The target is an OmpA-like domain from a Flavobacteriales protein. Its binding site spans a helical face, the neighboring strands and nearby loops, mixing aromatic side chains with lysines and arginines. The binder is a 125-residue nanobody, numbered sequentially along its chain.

Target sequence: MHIESHTDSRGEDAYNLALSDKRAAATMAWFIDKGIAKERLSAKGYGEEQLVNECSNGVKCTEKEHLLNRRSMFIRSN

Starting nanobody: QVQLVESGGGVVQTGDSLMLSCTVSGHISSNNILGWFRQTPRKQREFVAAIIVSNGIAIYGNSVKGRFTVSRDNAKNMVYLRMNSLKPEDTAVYFCAVFGLGYYDDEPFPAVDYWGQGTQVTVSS

A model of the two together, with the target as the first chain:
Amino acid sequence: MHIESHTDSRGEDAYNLALSDKRAAATMAWFIDKGIAKERLSAKGYGEEQLVNECSNGVKCTEKEHLLNRRSMFIRSN
Amino acid sequence: QVQLVESGGGVVQTGDSLMLSCTVSGHISSNNILGWFRQTPRKQREFVAAIIVSNGIAIYGNSVKGRFTVSRDNAKNMVYLRMNSLKPEDTAVYFCAVFGLGYYDDEPFPAVDYWGQGTQVTVSS
Repeated sequence: MHIESHTDSRGEDAYNLALSDKRAAATMAWFIDKGIAKERLSAKGYGEEQLVNECSNGVKCTEKEHLLNRRSMFIRSN
Repeated sequence: QVQLVESGGGVVQTGDSLMLSCTVSGHISSNNILGWFRQTPRKQREFVAAIIVSNGIAIYGNSVKGRFTVSRDNAKNMVYLRMNSLKPEDTAVYFCAVFGLGYYDDEPFPAVDYWGQGTQVTVSS
């Protein structure tokens, strides 16, 4: 299973990338604690690089619109 | 939009087995986790067991590993909890839930989107 972590666009790009990496790693540890073998997992942070809407830097959006970008994804791997 | 209905609770004795069922109505995202929490009086809800929707992998809380099994029937849109070797400390209201992971800073926790009504399990000594 591949774990992706994503942020909204608010804050510095480098900060958001680092935050998303830490969350991806912590999410992987959470799943290991729940019984998934480490060899079955991979994790990566994307920061704000893959937004799901038009809420990029400098665009005014609601908290609800930003929330859609703050997400974790659990991707099937072969 | 999602409704969860539990069944199969009851009163059993220490060492018995019991199976809970949850009927899931509505659409569930591949990014969801589907499973079971439990709550005793005076305690917060505790994670029990769940299935990751995207790949069908089962996950378990430490207190139930080796005794409980979670499974899903995708065709019937059902999730099950088979509970073996029941103990009095397993006495609780069991809730079916659909959740993802939220975060305090970088610390993950279950962020539940939908709860069922719960079903009581009582294990007599």

Every structure and binding effect described here is predicted by computer, not measured. At the start, the nanobody's three binding loops, CDR1 to CDR3, gather around the target's W30, F31 and F74, with CDR3 reaching to target K22 and R23. Each candidate makes replacements in the baseline, the best design so far, which is initially this nanobody.

Problem: What happens with I52F in CDR2 and L101F in CDR3?

Solution: The candidate scores below the baseline. F52 keeps target M1 and F31 and adds F74, while F101 touches target W30, F31 and F74 as the leucine does. However, binder I33 and I59 lose target F31. Adding both rings may crowd this patch, though their effects cannot be separated.

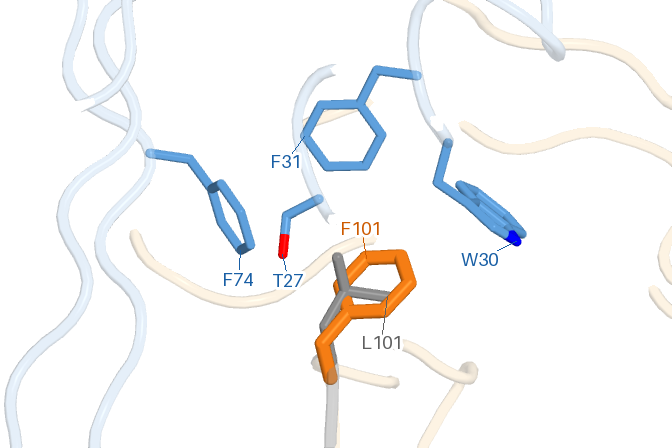
L101F beside target T27, W30, F31 and F74, with the old side chain gray, the new one orange and target residues blue. In every panel, a dashed line is a polar contact in that particular model; the discussion ignores those that don't recur across predictions.

Problem: How does I57Q in CDR2 fare?

Solution: It scores below the baseline. Isoleucine rests against target I36 and R40, whereas glutamine keeps I36 and hydrogen-bonds to R40. An amide suits an arginine neighbor, so these contacts do not explain the drop.

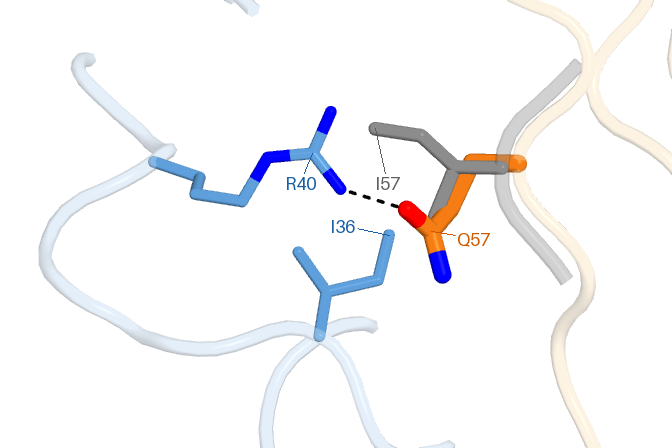
I57Q with target I36 and R40.

Problem: What does N55D do in CDR2?

Solution: The score falls below the baseline's. Asparagine only grazes target M1 and R76, while aspartate lies against both and hydrogen-bonds to the M1 backbone. Binder D106 loses target R23, but the cause of the decline is unclear.

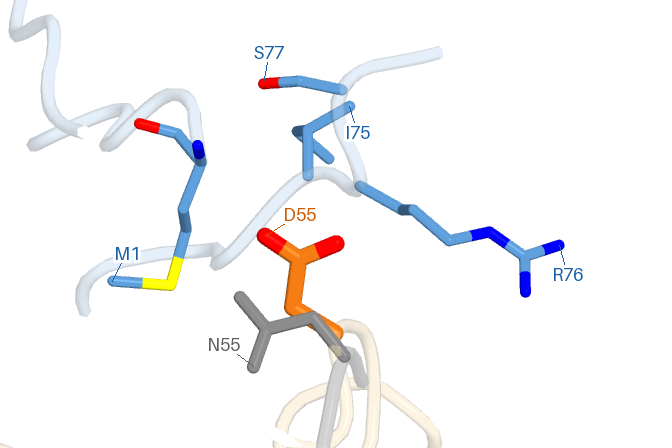
N55D with target M1, I75 and R76.

Problem: What follows from Y103F, which removes a hydroxyl in CDR3?

Solution: This candidate scores above the baseline and replaces it. The ring stays against target R23, while the tyrosine's hydrogen bonds to target T27 and S72 disappear. Those bonds may not repay the cost of taking the hydroxyl out of water.

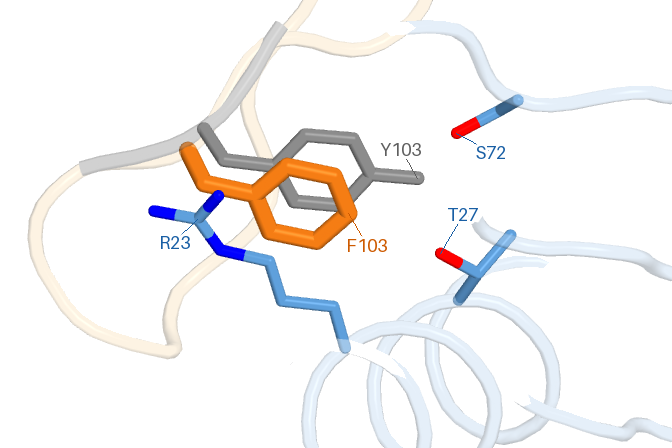
Y103F with target R23, T27 and S72.

Problem: With F103 in place, how do N55D, I57Q and L101F work together?

Solution: They score above the baseline, and all three carry forward. D55 adds target M1 to its R76 contact, Q57 stays on target I36 and R40, and F101 covers the same T27, W30, F31 and F74 as the leucine. Binder F47 also reaches target W30.

Each replacement appears earlier in a losing candidate, so its value seems to depend on the surrounding sequence. None can take the credit alone.

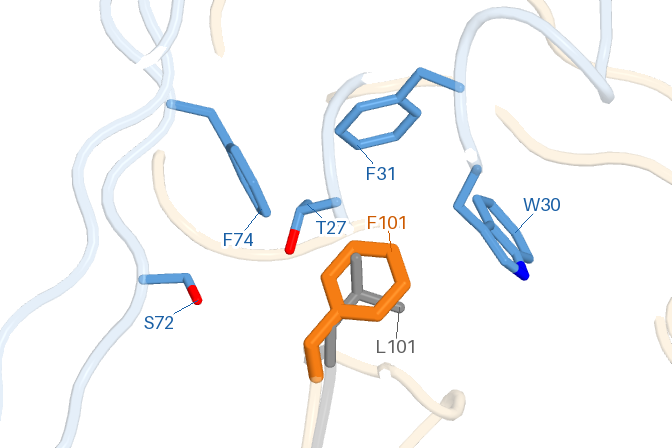
L101F with target T27, W30, F31, S72 and F74.

Problem: What comes of S54D and D55N in CDR2, plus F101Y in CDR3?

Solution: The candidate scores far below the baseline, with no reliably placed complex. In the baseline, S54 hydrogen-bonds to the target F74 backbone, D55 touches target M1 and R76, and F101 sits on the aromatic patch. A charge beside the backbone or a hydroxyl in that patch could be costly, but neither is tested alone.

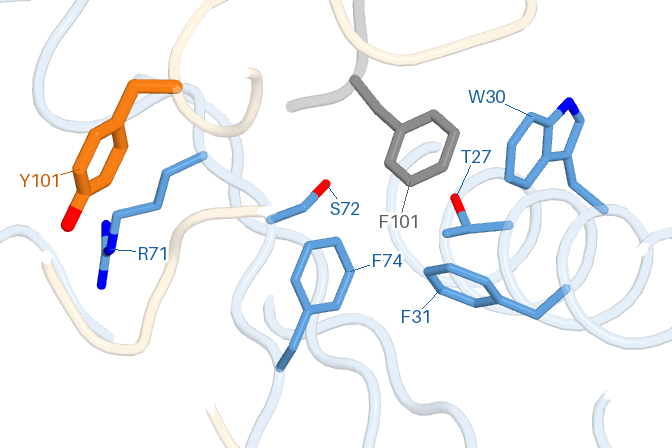
F101Y laid onto the earlier design's pose, with target T27, W30, F31 and F74.

Problem: How about S54Q by itself?

Solution: It lands far below the baseline. Glutamine preserves the hydrogen bond to the target F74 backbone and extends to I75 and R76, while binder D55 loses R76. The longer side chain may intrude on its neighbor, suggesting that this position suits a small residue.

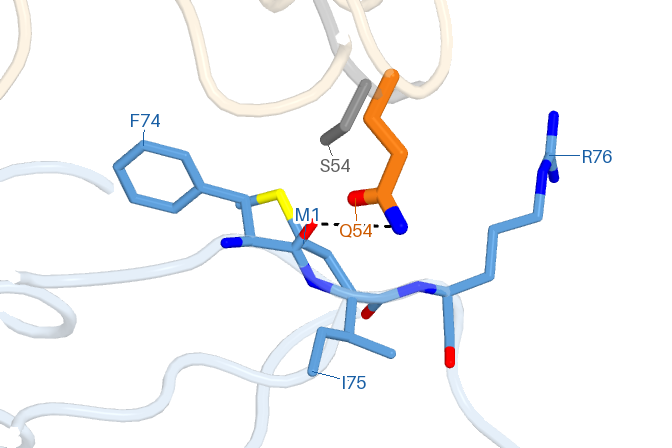
S54Q with target M1, F74, I75 and R76.

Problem: What is the effect of D55N in CDR2 with P108N in CDR3?

Solution: The pair scores far below the baseline, and the nanobody shifts on the target. N55 hydrogen-bonds to target F74 and R76, replacing the aspartate's packing against M1 and R76. P108 lies on target A26 and W30, but N108 finds no lasting partner. Losing proline's rigid, nonpolar ring is a plausible cause, though the second change prevents certainty.

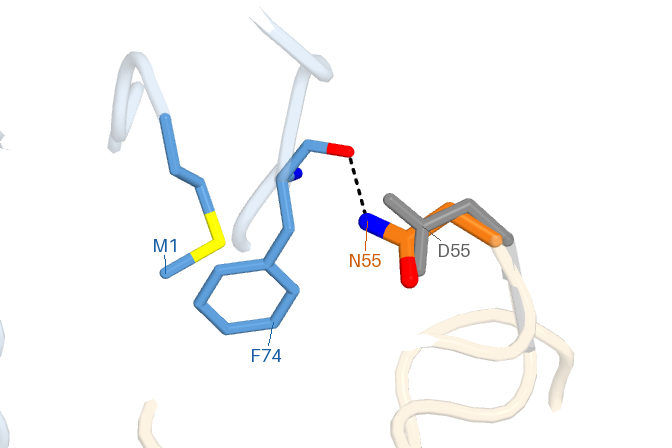
D55N with target M1 and F74, the old binder laid onto the new pose.

Problem: Where do N31Y in CDR1, plus F101Y and D106P in CDR3, leave the design?

Solution: Far below the baseline, and without a dependable binding pose. The original residues touch target M73, the aromatic patch and K22, respectively. This is another steep fall involving F101Y, which makes its hydroxyl a suspect without proving it responsible.

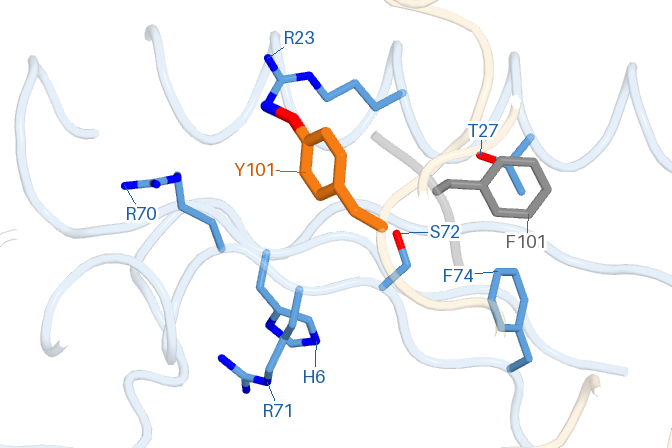
F101Y with target residues including R23, T27, S72 and F74.

Problem: What happens when F103A removes a CDR3 ring?

Solution: The candidate scores below the baseline. Alanine touches target R70 and makes a backbone hydrogen bond to R23, but the ring's packing against R23 is gone. Binder D105 and D106 also lose their hold on target R23 and K22. The ring probably helps seat this stretch of the loop.

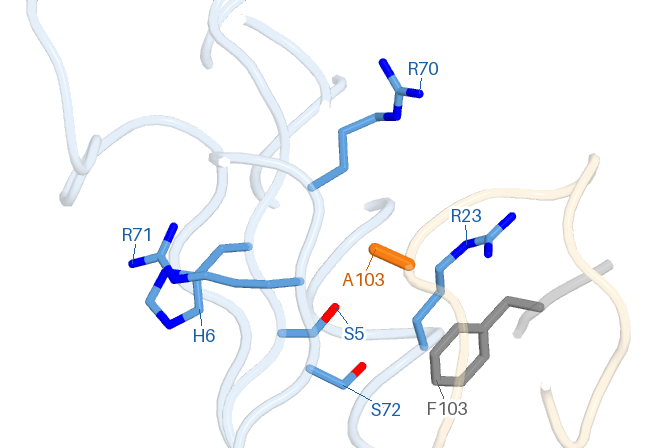
F103A with target R23, R70, R71 and S72, the old binder laid onto the new pose.

Problem: How does CDR2 respond to the smaller residues of I52V and D55G?

Solution: The result is a score below the baseline. V52 retains target M1 and F31 and adds F74, whereas G55 gives up target M1 and scarcely reaches R76. Lost packing or a looser loop at the glycine could be responsible, though valine may contribute.

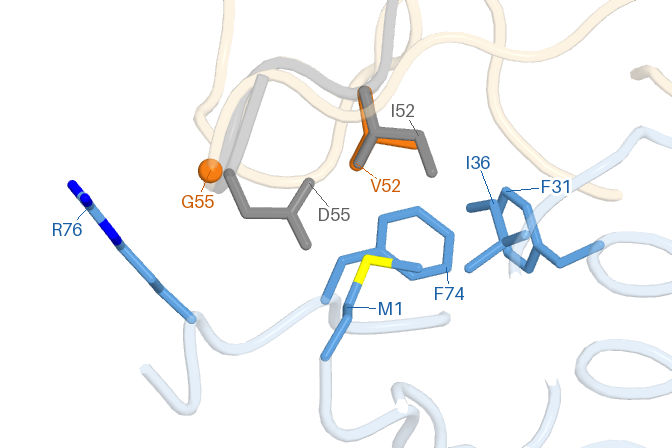
I52V and D55G with target M1, F31, F74 and R76.

Problem: What do I33T in CDR1 and D105F in CDR3 bring?

Solution: They score far below the baseline, and no trustworthy pose emerges. I33 offers a nonpolar surface to target F31 and F74, while D105 makes a backbone hydrogen bond to target R23. Threonine adds polarity beside the rings and phenylalanine removes an acid near the arginine, so either could hurt.

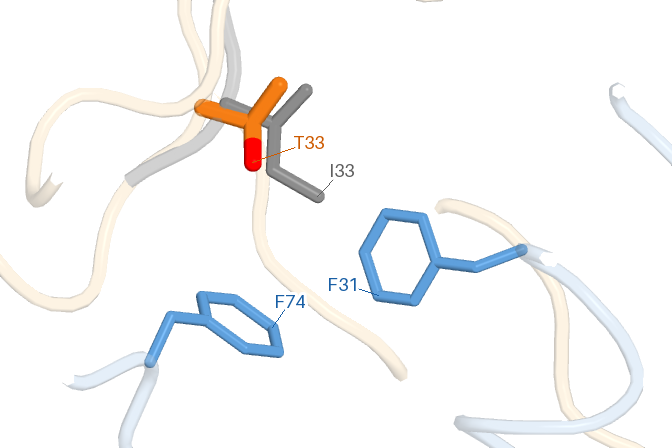
I33T with target F31 and F74.

Problem: What if position 103 takes a polar side chain, F103Q?

Solution: The candidate drops far below the baseline. Like alanine, glutamine touches target R70 and forms a backbone hydrogen bond to R23 in place of the ring's packing. Its larger penalty suggests that a polar group here is worse than simply leaving space.

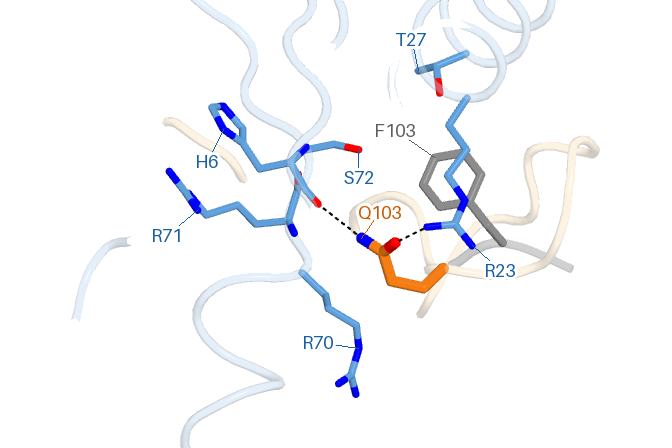
F103Q with target R23, T27, R70 and S72.

Problem: How does F101M perform on the aromatic patch?

Solution: It scores far below the baseline. Methionine keeps target T27, W30 and F74 but misses F31, which both leucine and phenylalanine reach. Binder S54 and D55 lose some packing too, and a new salt bridge from binder D106 to target K22 does not compensate. Filling the space beside F31 appears to matter.

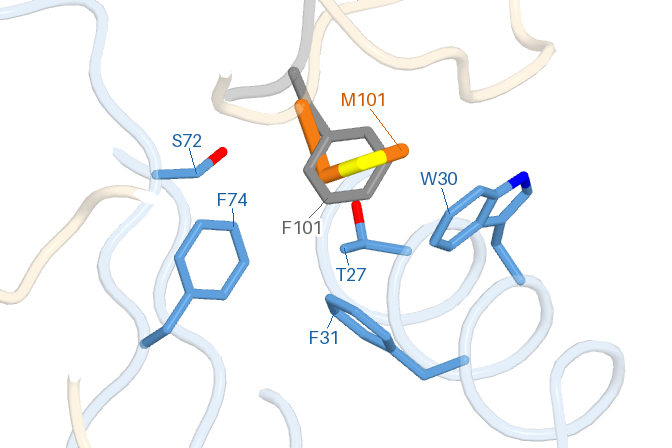
F101M with target T27, W30, F31 and F74.

Problem: What results from I33F in CDR1 with D105T in CDR3?

Solution: A score far below the baseline, with the pose left uncertain. A ring may be too bulky where isoleucine meets target F31 and F74, and threonine removes the charge near target R23. These positions again change together, so the blame cannot be assigned.

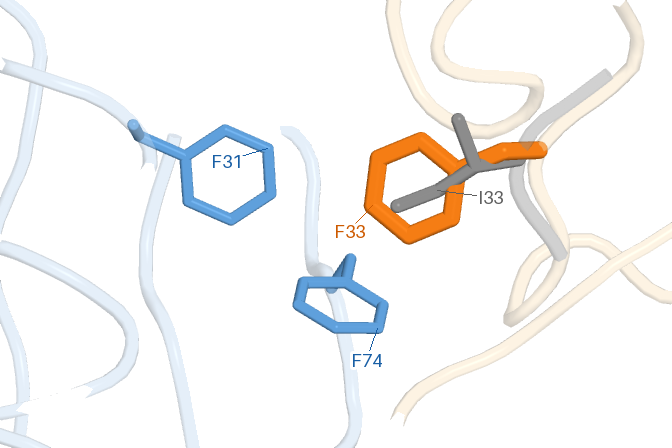
I33F with target F31 and F74.

Problem: What about S30W in CDR1 with D106P in CDR3?

Solution: The pair scores above the baseline and is kept. Serine barely reaches target F74, whereas the binder's new tryptophan lies across target M73 and I75. P106 keeps the aspartate's contact with target K22. Binder D105 now touches target L19 and trades its backbone hydrogen bond to R23 for a salt bridge, while binder N31 hydrogen-bonds to the target S72 backbone. Wider nonpolar coverage and a stiffer CDR3 may both help, but neither replacement is isolated.

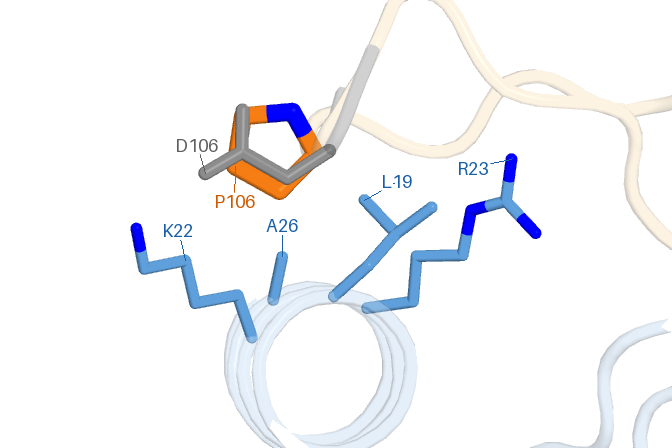
D106P with target L19, K22, R23 and A26.

This last candidate is the best overall. It carries S30W, N55D, I57Q, L101F, Y103F and D106P, scores far above the starting nanobody and has a confidently predicted interface.

Final nanobody: QVQLVESGGGVVQTGDSLMLSCTVSGHISWNNILGWFRQTPRKQREFVAAIIVSDGQAIYGNSVKGRFTVSRDNAKNMVYLRMNSLKPEDTAVYFCAVFGFGFYDPEPFPAVDYWGQGTQVTVSS

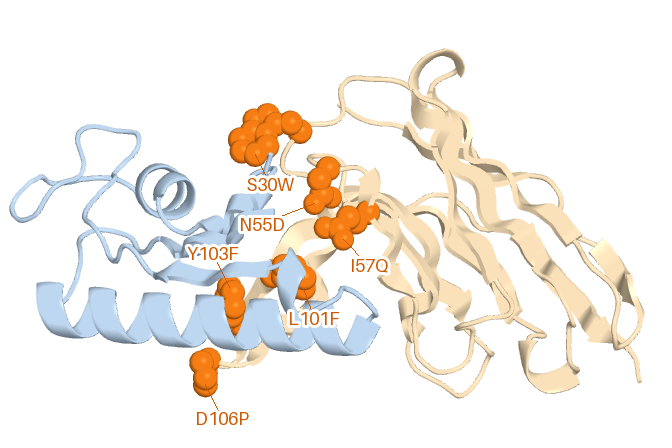
The final complex, with the target pale blue, the binder pale orange and side chains that differ from the start as orange spheres.

The predictions favor close nonpolar packing on target W30, F31 and F74, supplied by binder I33, I52, I59, F101 and P108. Beside target R23 they favor phenylalanine at binder position 103, with acidic D105 and P106 nearby. Along the target strand, the best design pairs a broad aromatic side chain at binder position 30 with small hydrogen-bonding residues, N31 and S54. Binder D55 and Q57 meet target R76 and R40, though they gain only in combination, and framework residues F47, Y60 and K65 hold target K34.

The clearest things to avoid are glutamine at binder position 54, methionine at 101, and a small or polar residue at 103. Tyrosine at 101 and changes at 33, 105 or 108 look risky on less direct evidence. Extra hydrogen bonds alone are a poor guide to predicted binding on this surface.